# Shaping a minibinder against a Clostridioides difficile protein

A phenylalanine on a loop marks our site on the target, a polysaccharide biosynthesis protein from Clostridioides difficile. Other aromatic and charged residues surround it. Every structure and change in binding here is predicted, and none is measured.

Target sequence: MIPKKIHYVWFGGPKGNIENICINSWKEKLPEYEIVEWNEKNFDIEKEIKGNKFLEECYKRKLWAFISDYTRIKVLYEQGGVYMDTDMQILKDITPLLENNRLICGYEDDREYINGAIIGVEKGHPFLKDLLEYYEKEVLTSSLFTIPKIMTHLMEKNYKKIDPNNYEEGIRVYDKEYFYPFGI

Starting 67-residue binder: SREEVEELAKELAELAKVLNPDRLIEFLMELFGAIIVGRISGNSDDEIIEYARKLVRKYYREFVRRR

The binder meets the target mainly through helix 2, with Val37 resting on that phenylalanine, target Phe145. Each design makes a few swaps in the template, our best binder so far, and is compared with it.

## I40E + Y59V

Problem: What happens to predicted affinity when I40E + Y59V enters the binder?

Solution: It falls, and no reliable pose emerges. In the template, Ile40 lies against target Lys53, Glu57 and Leu140, while Tyr59 grazes target Lys149. A glutamate may sit poorly beside a leucine and another acid, but we cannot separate the swaps.

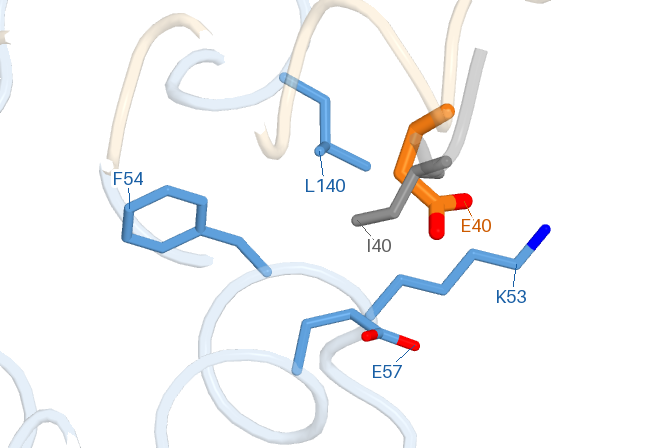
I40E near target Lys53, Glu57 and Leu140, with the old side chain gray, the new one orange and target residues blue. Dashes in these pictures mark polar contacts in a single prediction; some don't hold up in repeat predictions, and the text doesn't count them.

## M29L + V37D

Problem: Does M29L + V37D reduce predicted affinity?

Solution: Yes, sharply, leaving the pose uncertain. Binder Met29 normally rests on target Ala65, Phe66 and Thr146, and Val37 on target Phe54, Leu140 and Phe145. Burying aspartate among those greasy groups is probably costly, and branched leucine may fit less well than flexible methionine.

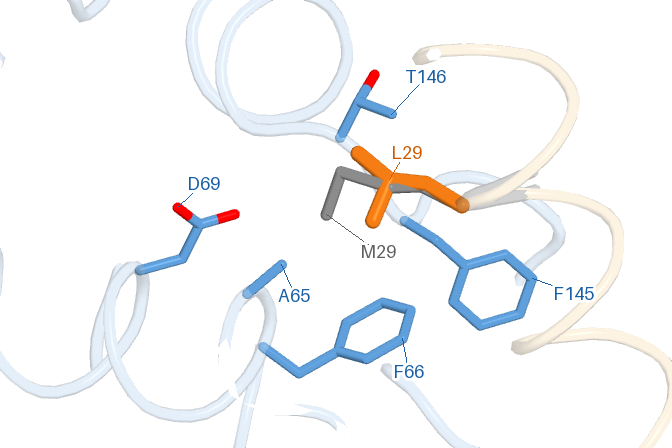
M29L, laid onto the template's pose, near target Ala65, Phe66 and Thr146.

## L15R + M29F

Problem: Had the template carried L15R + M29F, would we expect a firmer hold?

Solution: No, a far weaker one, with no dependable pose. Binder Leu15, in helix 1, has no lasting target contact, so arginine there might disturb the fold. A rigid ring could also crowd Met29's place against target Ala65 and Phe66.

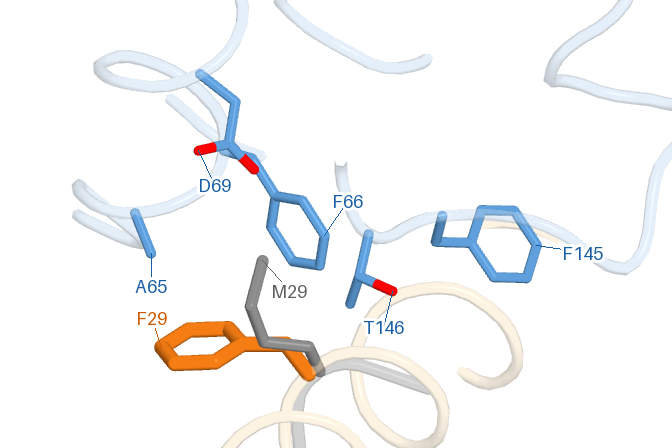
M29F near target Ala65, Phe66 and Thr146.

## G33V + R39Q

Problem: With G33V + R39Q, does the modelled binder hold on any differently?

Solution: Yes, it loses much of its hold, and its placement becomes uncertain. Binder Gly33 skims target Phe54, Phe66 and Phe145, whereas Arg39 has no stable partner. Valine plausibly needs room that these rings do not leave, though it is never tested alone.

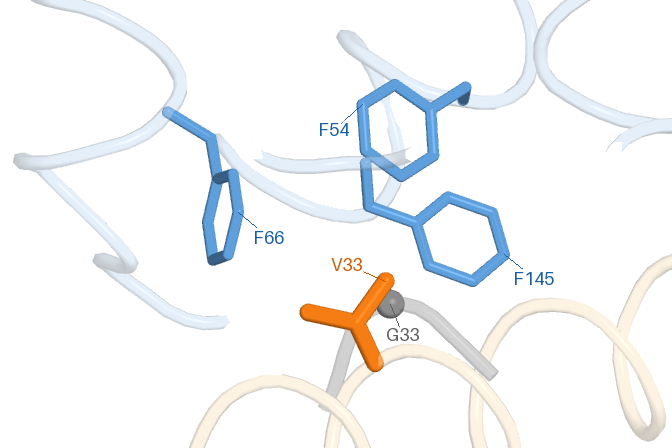
G33V among target Phe54, Phe66 and Phe145.

## E26Y + V37Y

Problem: Determine whether predicted binding rises after E26Y + V37Y.

Solution: No, it falls. Binder Tyr26 gives up glutamate's salt bridge to target Lys149, instead hydrogen-bonding to target Asn115 and leaning on Thr146 and Pro148. Binder Tyr37 keeps target Leu140 but loses Phe54 and Phe145, suggesting that compact valine fits better. We still have our starting template.

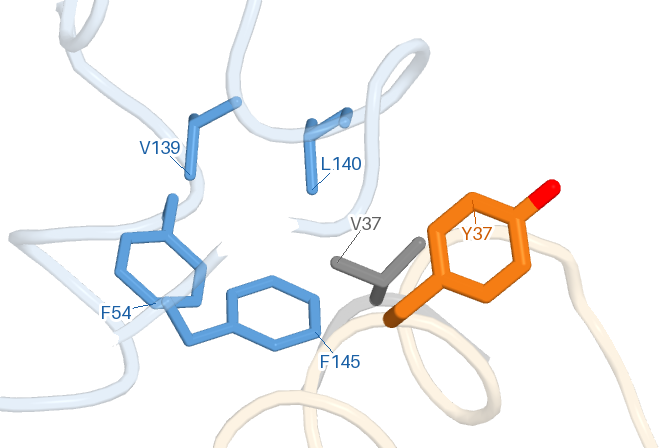
V37Y near target Phe54, Leu140 and Phe145.

## F27A + F32Q

Problem: Does F27A + F32Q make a better or a worse predicted binder?

Solution: A better one, and it becomes the template. Binder position 32 moves from target Leu63 to Phe66, while position 27 stays off the interface. Binder Glu30 trades its salt bridge with target Lys149 for backbone hydrogen bonds to Phe145 and Thr146. Shedding bulky rings may let helix 2 settle differently.

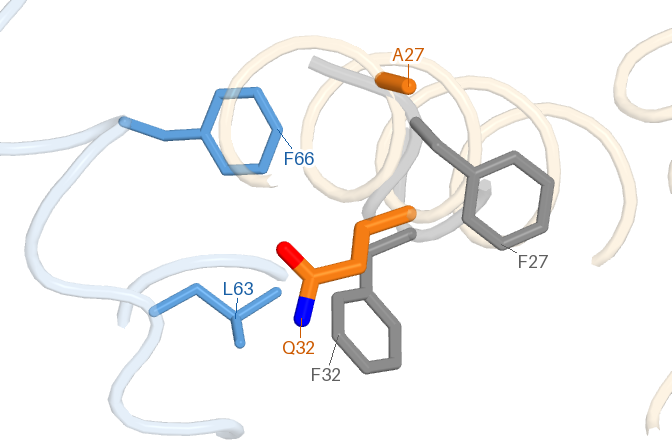
F32Q and F27A, with target Leu63 and Phe66.

## R23I + A34F + R39Y

Problem: How does computed affinity respond to R23I + A34F + R39Y?

Solution: It falls. Binder Phe34 adds packing on target Ser143 and Phe145, and Tyr39 replaces a like-charge encounter with packing on target Arg61. However, Ile23 forfeits arginine's salt bridge to target Asp109, and binder Arg66 loses its bridge to target Glu112. The lost charge pairs may outweigh the added packing.

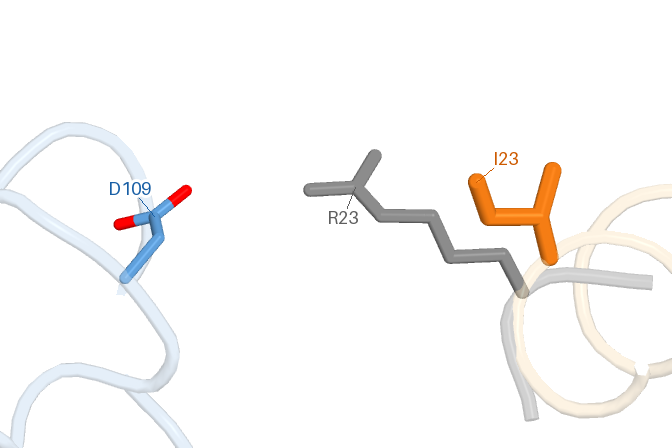
R23I near target Asp109.

## E4V + A9G + R39E

Problem: Is E4V + A9G + R39E predicted to reduce affinity?

Solution: No, it raises it, and all these swaps carry forward. Binder Arg39 sits near the equally positive target Arg61, whereas Glu39 forms a salt bridge with it. That reversal is the likeliest explanation, since positions 4 and 9 stay off the target. Binder Glu30 also returns to target Lys149, and binder Tyr51 hydrogen-bonds to target Ser143.

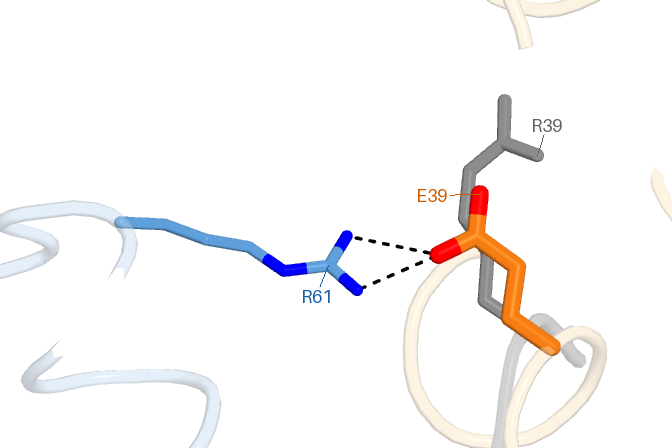
R39E beside target Arg61.

## M29Y + Y51L + F63Y

Problem: Would M29Y + Y51L + F63Y give a firmer predicted hold?

Solution: No, a looser one. Binder Tyr29 keeps target Ala65 and Phe66 but loses Thr146. Leu51 lacks the hydroxyl to bond with target Ser143, and Tyr63 drops phenylalanine's packing on target Tyr113 and Lys149. Each swap surrenders something, so any could contribute.

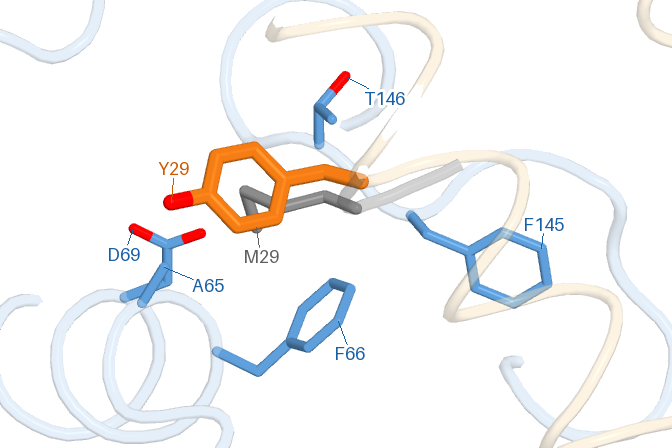
M29Y near target Ala65, Phe66 and Thr146.

## E3R + E30S + S41L + F63H

Problem: Does E3R + E30S + S41L + F63H change the modelled hold?

Solution: Yes, it holds better, giving a new template. Binder His63 keeps the packing on target Tyr113 and hydrogen-bonds to Lys149, which phenylalanine's ring cannot do. Ser30 abandons the bridge to that lysine and only brushes target Phe145 and Thr146. Leu41 grazes target Leu140, and Arg3 stays clear.

Elsewhere, binder Glu26 bonds to target Thr146 and binder Arg23 pairs with target Asp109, while binder Tyr51 loses its hydrogen bond. No single swap can claim the gain.

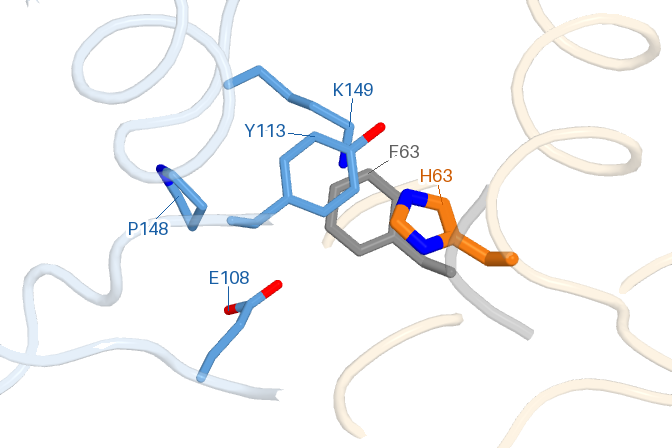
F63H near target Tyr113 and Lys149.

## I25A + E62R

Problem: Decide whether computed binding rises with I25A + E62R.

Solution: Yes, it rises, and both swaps join the template. Neither new residue steadily touches the target, and Arg62 even loses glutamate's hydrogen bond to target Tyr113. Binder His63 and Arg23 also release target Lys149 and Asp109. The benefit may be indirect: binder Ile36 regains target Cys58, Tyr51 regains Ser143, and Leu55 regains Phe145.

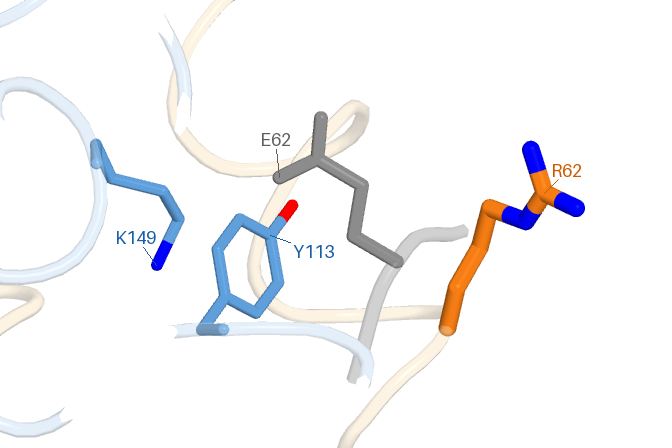
E62R near target Tyr113 and Lys149.

## S30L + Y59V + H63I

Problem: Is the binder predicted to be better or worse with S30L + Y59V + H63I?

Solution: Worse. Binder Leu30 packs on target Phe145 and Thr146 more fully than serine does, and position 63 has no steady contact before or after. But Tyr59 lies across target Leu144 and Lys149, whereas short Val59 hardly reaches the lysine. Losing that ring may be the main cost.

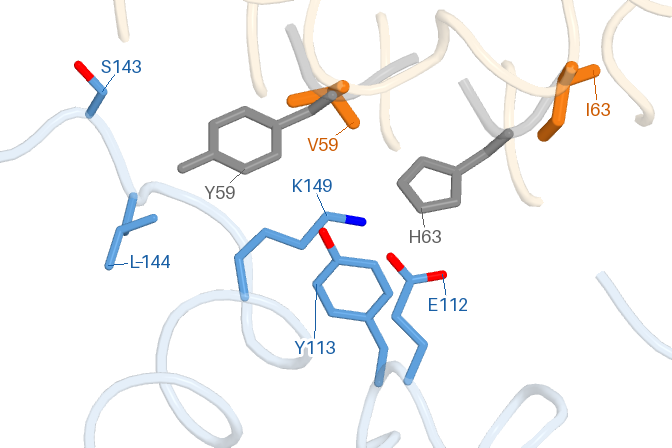
Y59V and H63I near target Tyr113, Leu144 and Lys149.

## K10R + V64E + R65E

Problem: What becomes of predicted affinity with K10R + V64E + R65E?

Solution: It holds about steady, so we keep the template. None of these binder positions engages the target before or after. Binder Tyr51 loses its hydrogen bond to target Ser143, which suggests that this bond is dispensable.

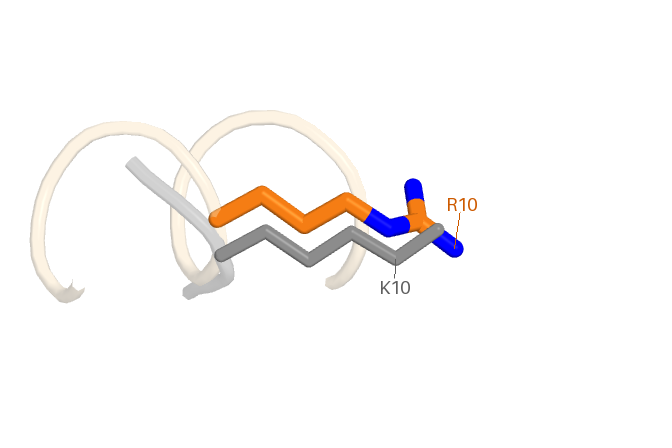
K10R, with no target residue close enough to draw.

## V5R + L55H

Problem: Should we expect V5R + L55H to reduce affinity?

Solution: Yes, it is predicted to drop. Binder position 5 stays off the interface. His55 keeps leucine's packing on target Ser143 and bonds to its backbone, but leaves Phe145. Binder Tyr59 also slips off target Leu144. Polar contacts apparently compensate poorly for hydrophobic packing on this loop.

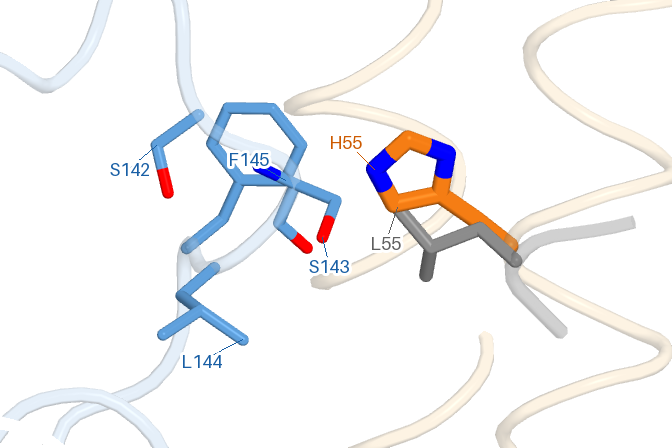
L55H beside target Ser143, Leu144 and Phe145.

## Q32W + L55E + H63A + R66K

Problem: Had we made Q32W + L55E + H63A + R66K, would the modelled hold be firmer?

Solution: No, much weaker. Binder Trp32 touches target Leu63 and Phe66 just as glutamine does, and positions 63 and 66 have no steady contact either way. Glu55 hydrogen-bonds to target Ser143 but, like histidine, abandons Phe145. Binder Glu26 also loses its bridge to target Lys149, and binder Met29 leaves target Thr146. Both polarity at 55 and bulk at 32 may contribute.

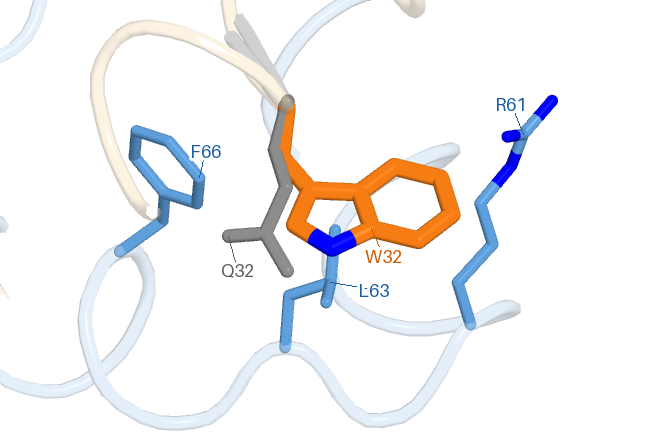
Q32W near target Arg61, Leu63 and Phe66.

## The resulting binder

The best design overall is the template reached with I25A + E62R. It carries E3R + E4V + A9G + I25A + F27A + E30S + F32Q + R39E + S41L + E62R + F63H. Its interface is confidently modelled, and its predicted binding is far better than at the start.

Final sequence: SRRVVEELGKELAELAKVLNPDRLAEALMSLQGAIIVGEILGNSDDEIIEYARKLVRKYYRRHVRRR

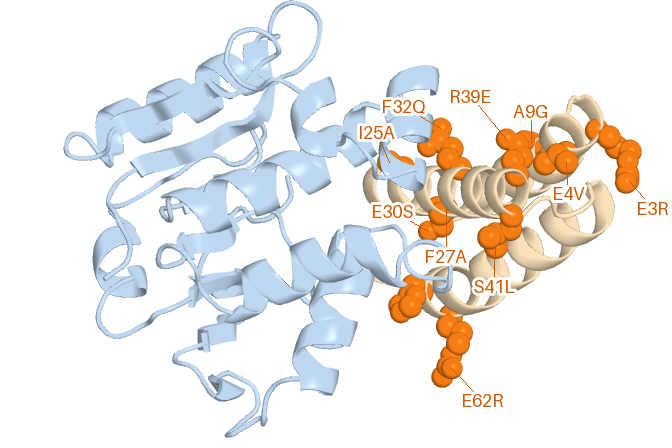
The final complex, with the target pale blue, the binder pale orange and side chains that differ from the start as orange spheres.

## What this target wants

The predictions favor a close-fitting hydrophobic face on binder helix 2. Met29 covers target Ala65, Phe66 and Thr146; Ile36 covers Phe54, Glu57, Cys58 and Arg61; Val37 meets Phe54, Leu140 and Phe145; and Ile40 meets Lys53 and Leu140. Binder Gly33 leaves room for the target's rings, and Gln32 suffices against target Leu63 and Phe66.

Around that face, they favor complementary charges: binder Glu39 with target Arg61, Glu26 with Lys149, and Arg23 with Glu108. On helix 3, they favor hydrophobic Leu55 against target Phe145 and aromatic Tyr59 across Leu144 and Lys149, with Tyr51 beside Ser143.

Designs fare worse in the predictions with acids at binder positions 37 or 40, rings at 29 or 37, leucine at 29, valine at 33 or 59, or polar residues at 55. Because swaps always come in groups, each of these warnings remains an inference.